Side-chain edits in a minibinder against a DUF6647 domain-containing protein

Our target was a DUF6647 domain-containing protein from the Parcubacteria group: MTDLLILLMSWIISSISYPPPLASELPEVQFKTHVELRILICGNDIQCEKRDFGGAYDYKNNVIYLRDNWDIKRKEHHGVLVHELVHFLQYKNNKKFSCRAEMEREAYSLEEIWYAKNGIQSPNDPMFIQFFLMPWPCDIWL

We started from this 68-residue minibinder: MSKSGLSKEEVKKILRKKIKNYNKEELEKVEDILIYRIDLSEDVLSKEEIKEAKKDPRAFFKEEIEKK

Structure prediction before any mutation:
């Protein structure tokens, strides 16, 4: 696990403009069931519970949570770590965003670039990626 | 553009054009995507504004109706 995090972080740093972290600063990785991960992210929000989550980043404890079906031998699963490591960098560097949707857009964009560069078909729904990565202003709902 | 690069109206126009021929299931997927983006707008919208926007995400697809 630690070697994979270092490898992925090296690629992330070469791809976007964040200061390289020390290896000692990288998150711990823990595994959660589908239900545990849903509770961690959504609490009691029923509309949030409709979403299928592959991972989460806990900035308070510096932990990446992965689903319990995550398999290090499957390269398409490594993209979830790319996504969560982008969140690690965002919080570590106190990067300013207009809203959380911009944070997620950065993480998904880099995850999708990682799949493309590695010749991997993205496991994310193409319709989700198409609409979510649009450069929407944060105030579009007002 | 130092921001998103698209105005609210430009995004709405692009979205309406893309979904014009979607079936019911496809529209429901787009609705779920909109709900997710609304949930991620806590820094811009109040809790009440989020709750209101999530009641009818399809209102976002509707063309502006003249109030004459």
């Amino acid at each position: 696990m630690t070697d994979l995090l270092i490898l992925l972080m090296s690629w992330i740093i070469s791809s976007i403009s964040y200061p390289p972290p020390l290896a000692s600063e990288l998150p711990e990785v823990q595994f959660k069931t589908h239900v545990e991960l849903r509770i961690l992210i959504c609490g009691n929000d029923i509309q949030c519970e409709k979403r299928d989550f592959g991972g989460a980043y806990d900035y308070k404890n510096n932990v990446i949570y992965l689903r319990d079906n995550w398999d290090i031998k499957r390269k398409e699963h490594h993209g979830v770590l790319v996504h969560e490591l982008v969140h690690f960098l965002q919080y570590k560097n106190n990067k300013k965003f207009s809203c959380r949707a911009e944070m997620e857009r950065e993480a998904y964009s880099l995850e999708e670039i990682w799949y493309a560069k590695n010749g991997i078909q993205s496991p994310n729904d193409p319709m989700f990626i198409q609409f979510f990565l649009m450069p929407w202003p944060c105030d579009i709902w007002l | 553009m130092s921001k998103s690069g698209l105005s609210k109206e430009e995004v709405k126009k692009i979205l309406r054009k893309k979904i014009k021929n979607y079936n019911k299931e496809e529209l429901e997927k787009v609705e779920d995507i909109l709900i997710y983006r609304i949930d991620l707008s806590e820094d811009v919208l109040s809790k009440e504004e989020i709750k209101e926007a999530k009641k009818d995400p399809r209102a976002f697809f509707k063309e502006e109706i003249e109030k004459k």

The site centred on a hydrophobic stretch of the target, running from M127, F128, F131 and F132 on a helix into a loop bearing M134, W136, W141 and L142. Charged target residues, including R100, D125 and D139, also lined it. The binder faced this surface with three helices and their loops. Every structure and binding effect here was computed, and would still need confirming by experiment.

1. We began with L34->V/K54->S, which was predicted to bind far worse than the starting design, our first incumbent. On binder helix 2, L34 had rested against the target's W136 and W141, while K54 on helix 3 had hydrogen-bonded to target Q47. The shorter replacements may have fallen short of those partners, but the candidate had no reliable placement in which to check.

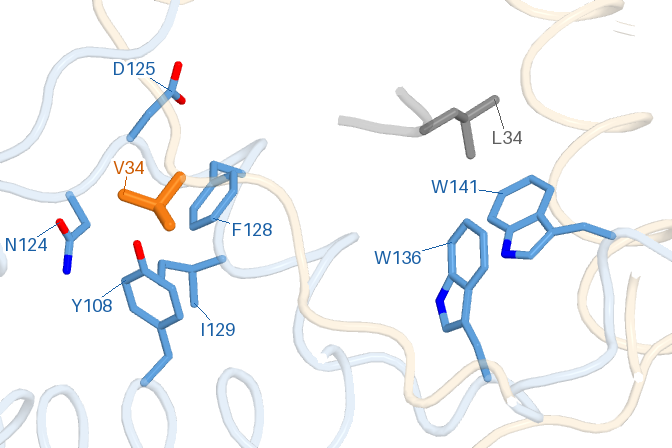
L34->V is overlaid on the earlier pose near target W136 and W141, with the old side chain gray, the new one orange and target residues blue. The close-ups each come from a single predicted structure, whose polar contacts are dashed; the text goes by what most predictions agree on, which may be fewer bonds.

2. With I19->V, computed binding went down. I19, on binder helix 1, had touched the target's F131. The new binding mode was uncertain, but valine is just one carbon smaller, which suggested that reach toward that ring mattered.

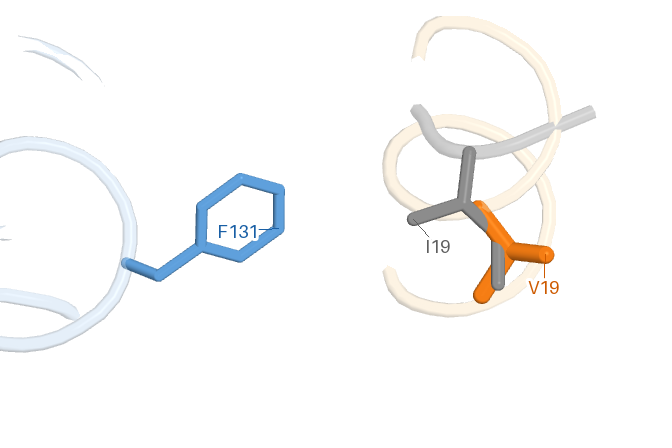
I19->V is overlaid on the earlier pose beside target F131.

3. Next came L15->M/K54->M, predicted to bind far worse. L15 on binder helix 1 had lain against target F131 and W136. Methionine made that side chain more flexible, and at binder position 54 it removed the amine that had bonded to target Q47. No dependable complex emerged, and either edit could have been responsible.

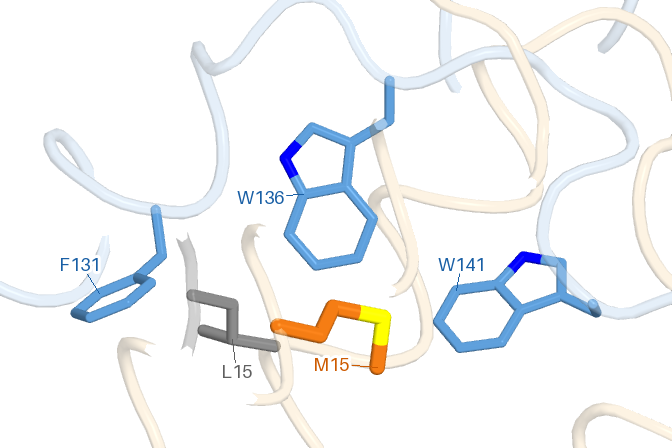
L15->M is overlaid on the earlier pose near target F131, W136 and W141.

4. For L6->K/R37->Q, computed binding dropped sharply. L6, in the binder's opening loop, had touched target P135. R37 on helix 2 had lain along the target's A101, F132 and W136 and hydrogen-bonded to the F132 backbone. The candidate put a charge at one hydrophobic contact and shortened the side chain at another, and its position on the target was left unresolved.

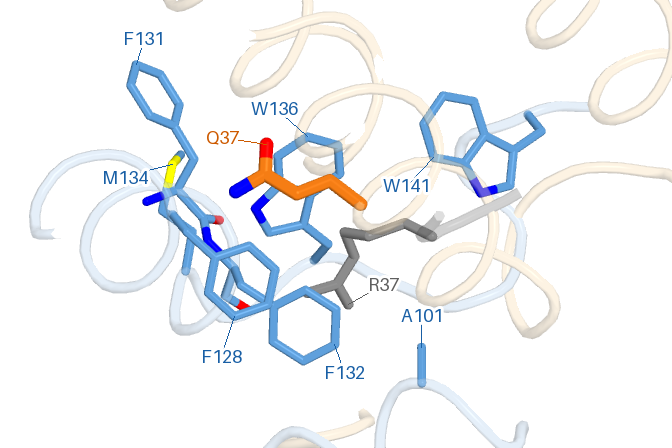
R37->Q is overlaid on the earlier pose near target A101, F132 and W136.

5. The candidate L15->S/I33->F was predicted to bind far worse. I33 on binder helix 2 had nestled among target M127, F128 and F131. Phenylalanine may have crowded that space, or the small, polar serine may have lost leucine's hold on target F131 and W136. Without a trustworthy structure, both remained guesses.

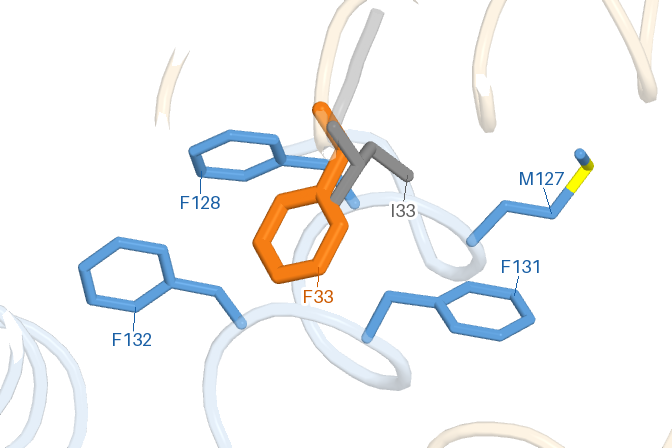
I33->F is shown with target M127, F128, F131 and F132.

6. With Y22->L, computed binding went up, and this candidate became the incumbent. From the loop between binder helices 1 and 2, leucine touched the target's M127 and F131, just as tyrosine had. The gains lay elsewhere: binder K18 reached target M134, and binder I33 reached target F132. Perhaps the smaller side chain let both helices settle closer.

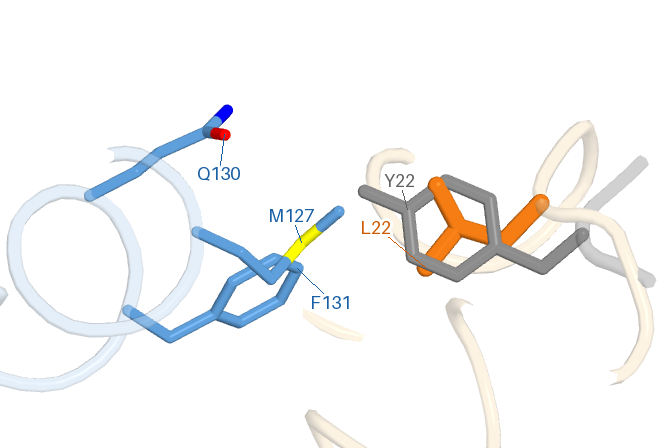
Y22->L is shown with target M127, Q130 and F131.

7. On that background, K18->Y/V44->E was predicted to bind far worse. K18 on binder helix 1 had leaned on target F131 and M134, and V44, in the loop after helix 2, on target C138 and D139. A glutamate beside that aspartate could have been repelled, though the candidate could not be placed with any certainty.

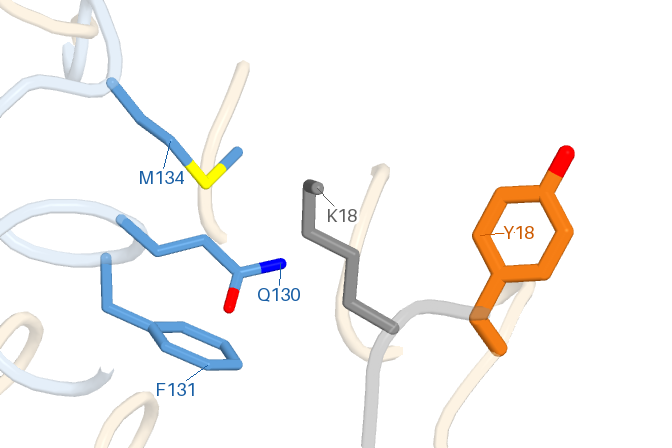
K18->Y is overlaid on the earlier pose near target Q130, F131 and M134.

8. Then came R37->Q by itself, and computed binding went down steeply. The binder's arginine had spanned target A101, F132, W136 and W141 while hydrogen-bonding to the F132 backbone. With glutamine, no convincing complex formed. This edit alone was enough for a large loss, plausibly because glutamine lacked arginine's reach and its broad, charged tip.

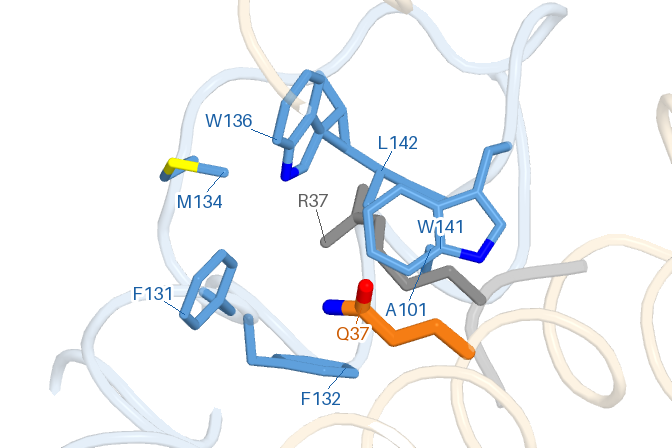
R37->Q is shown with target A101, F132, W136 and W141.

9. The pair S2->K/R37->F was predicted to bind worse. Binder F37 still met target A101, W136 and W141, but lost both the contact and the backbone hydrogen bond with F132. Near the binder's N terminus, S2 had only grazed target E102, and lysine found no lasting partner. The loss was milder than with glutamine, so a ring may have replaced some of arginine's packing, although the second edit blurred the comparison.

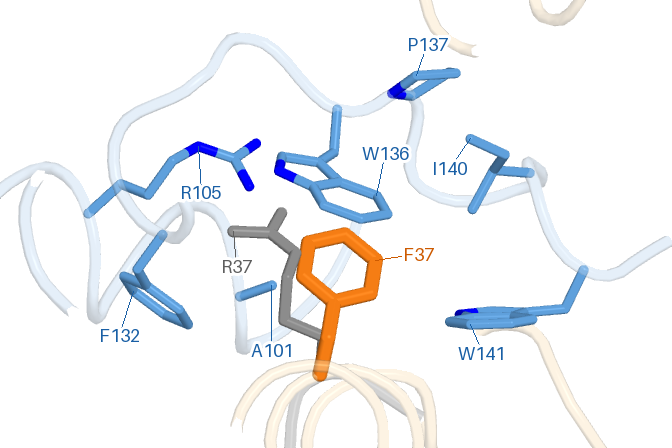
R37->F is shown with target A101, F132, W136 and W141.

10. With L15->R/L45->Y, computed binding fell a long way. Binder L15 had sat among target F131, M134 and W136, and the binder's loop residue L45 against target W141 and L142. Neither new side chain could be located reliably. Burying a charge at position 15 was a plausible cost, but as with methionine and serine there, a second edit might have shared the blame.

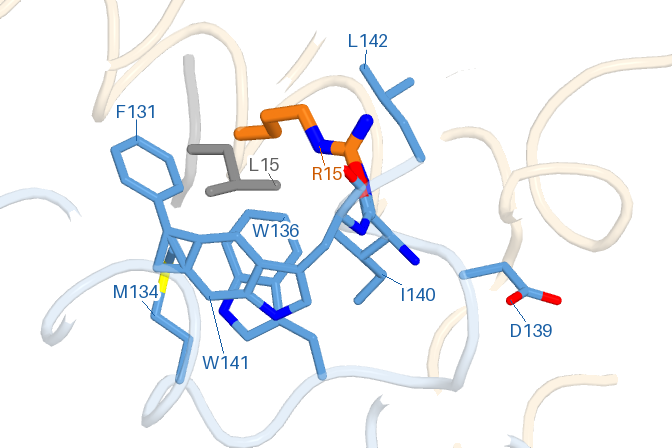
L15->R is shown with target F131, M134, W136 and W141.

11. The single edit I33->T left computed binding about the same, and the incumbent stayed. Threonine kept isoleucine's contacts with target F128, F131 and F132 but lost M127, while binder K29 added packing against target D125. Both side chains branch at the beta carbon, so a similar shape may have sufficed despite the added polarity.

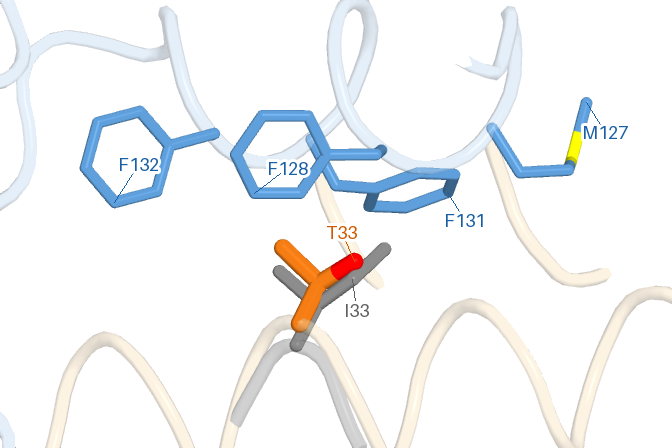
I33->T is shown with target M127, F128, F131 and F132.

12. The candidate K29->I/F60->R was predicted to bind far worse. K29 on binder helix 2 had formed a salt bridge with target D125, and F60 on helix 3 had pressed against target W136, I140 and W141. Isoleucine could not supply that bridge, and arginine brought charge to a hydrophobic patch. Either might have explained why no clear binding mode remained.

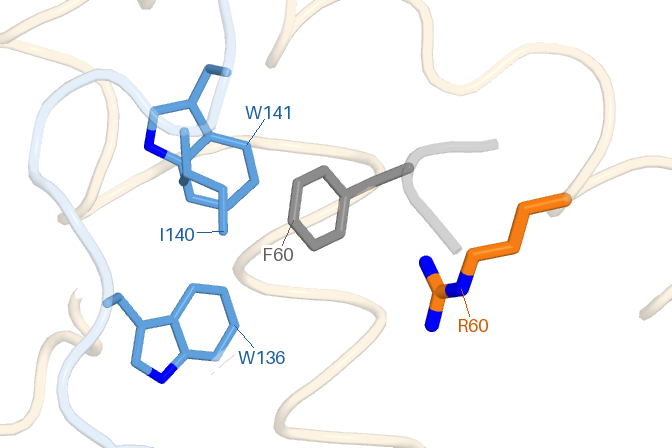
F60->R is overlaid on the earlier pose near target W136, I140 and W141.

13. For K18->Y/P57->L, computed binding went up sharply, giving a new incumbent. Binder Y18 met target F131 and M134 as lysine had, now with an aromatic face. On helix 3, P57 had lacked a regular partner, whereas leucine reached target W141. Binder K12 and L15 also gained that tryptophan, although K8 let go of target D139's backbone and I140, and I14 of target M134. Enclosing W141 may have driven the gain, but neither edit was tested alone. The result also pointed to V44->E as the likelier problem in candidate 7.

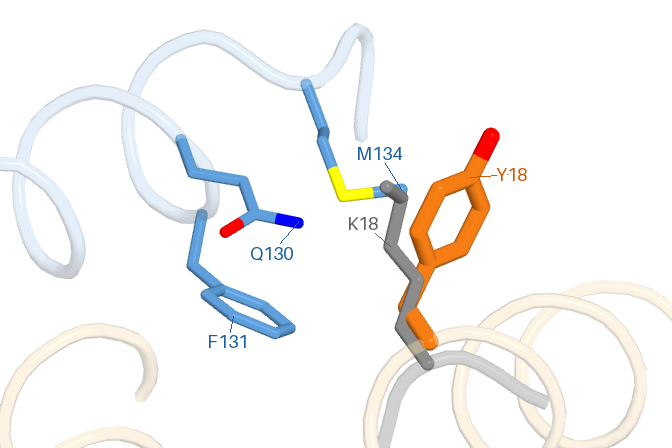
K18->Y is shown with target Q130, F131 and M134.

14. Next, L45->D was predicted to bind worse. This binder loop leucine had been resting on target D139 and L142, and aspartate only skimmed them and C138. Binder D43 also lost its hydrogen bond to the backbone of target R100. Less hydrophobic surface, with a negative charge near target D139, probably unsettled the loop.

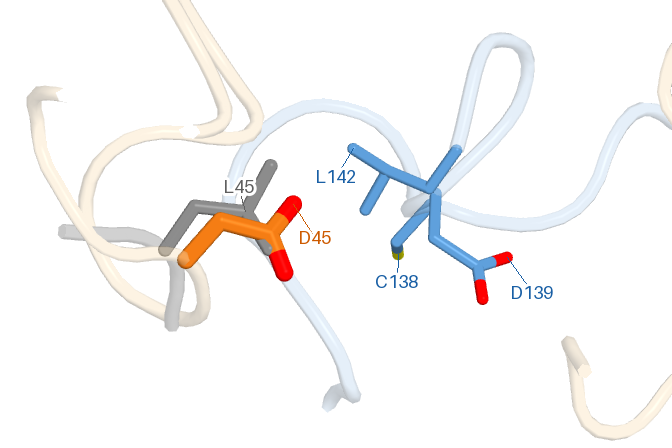
L45->D is shown with target C138, D139 and L142.

15. With L34->Y/D56->E, computed binding went up, and both edits passed into the incumbent. Binder L34 had touched only target W136. Tyrosine kept that contact, added F131, and hydrogen-bonded to both W136 and the F131 backbone. On binder helix 3, the longer E56 lay against target W141, which aspartate had merely brushed. A ring with a polar tip seemed well suited to position 34, though both edits may have contributed.

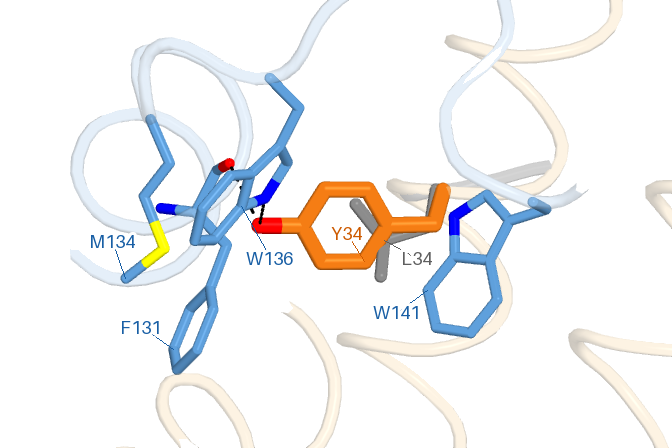
L34->Y is shown with target F131, M134, W136 and W141.

16. The pair Y34->F/E49->D was predicted to bind far worse. Binder F34 still touched target F131 and W136, but without the hydroxyl its hydrogen bonds were gone. On helix 3, shortening E49 cost its contact with target L142. Binder L6 also lost target W136, and binder R37 its salt bridge to target E102. This suggested that the hydroxyl mattered, without separating it from the edit at 49.

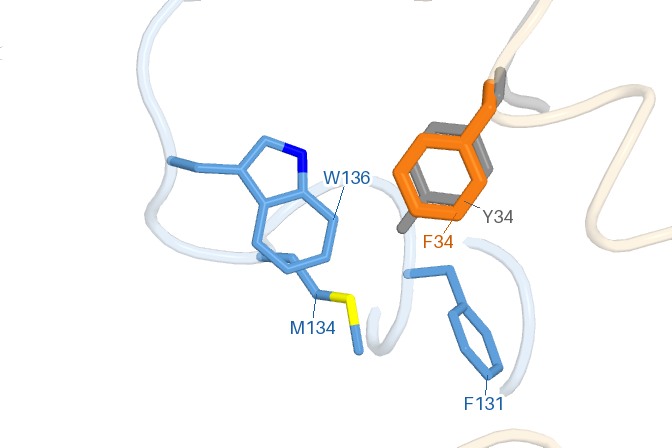
Y34->F is shown with target F131, M134 and W136.

17. With Y34->L/L40->R, computed binding went down by a wide margin. Leucine at binder position 34 kept only the packing against target W136. Further along helix 2, R40 preserved the backbone hydrogen bonds to target R100 and A101, but lost leucine's contacts with E104 and F132. Binder L45 and E49 also slipped off target L142. Backbone pairing was apparently not enough to offset these combined losses.

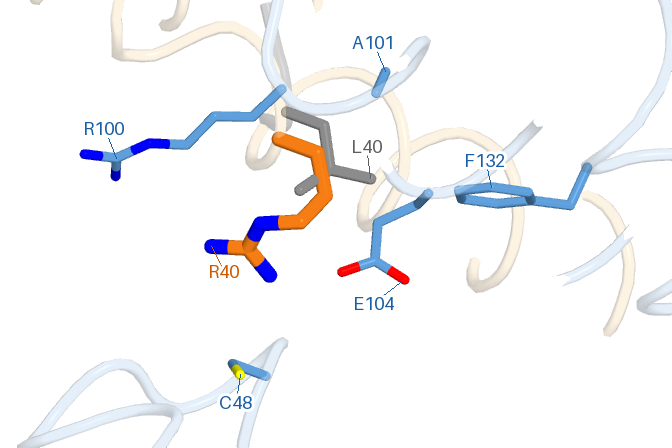
L40->R is shown with target R100, A101, E104 and F132.

The best design overall was therefore candidate 15, carrying K18->Y/Y22->L/L34->Y/D56->E/P57->L. It was predicted to bind far better than the start, with a confidently modelled interface.

Its sequence was: MSKSGLSKEEVKKILRKYIKNLNKEELEKVEDIYIYRIDLSEDVLSKEEIKEAKKELRAFFKEEIEKK

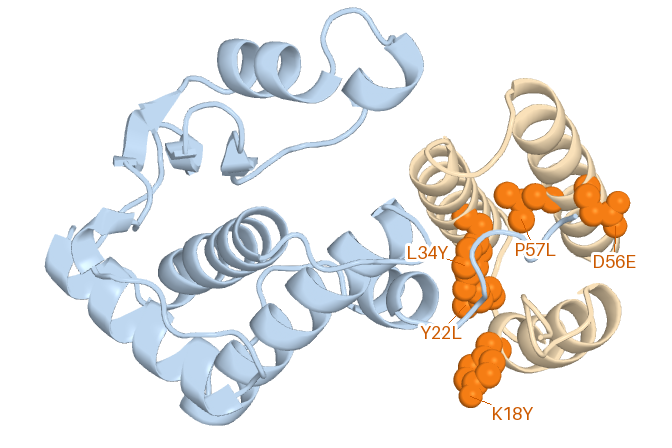
The whole final complex is shown with the target pale blue, the binder pale orange and the side chains that differ from the start as orange spheres.

So what did this target want from a binder? The predictions favored hydrophobic cover for its aromatic residues. Binder L15, Y18, I19, L22, V30 and I33 surrounded target F131, while L15, I38, L57, F60 and the long side chains of K12 and E56 gathered around target W141. Leucine was favored over tyrosine at binder position 22, and position 33 accepted threonine about as well as isoleucine.

Within that cover, the predictions favored large side chains that could both pack and hydrogen-bond. In the final model, binder R37 bonded to the backbone of target F132, M134 and W136, and binder Y34 to W136 and the F131 backbone. Toward the edges, binder L40 paired with the backbone of target R100 and A101, binder L45 covered target L142, and binder K29 and E42 formed salt bridges with target D125 and R100, respectively.

The clearest things to avoid in the binder, each seen in a single edit, were glutamine at 37, a shorter side chain at 19 and aspartate at 45. Paired edits argued more tentatively against removing the hydroxyl at 34, replacing the leucine at 15, or putting charge at the hydrophobic positions 40, 44 and 60.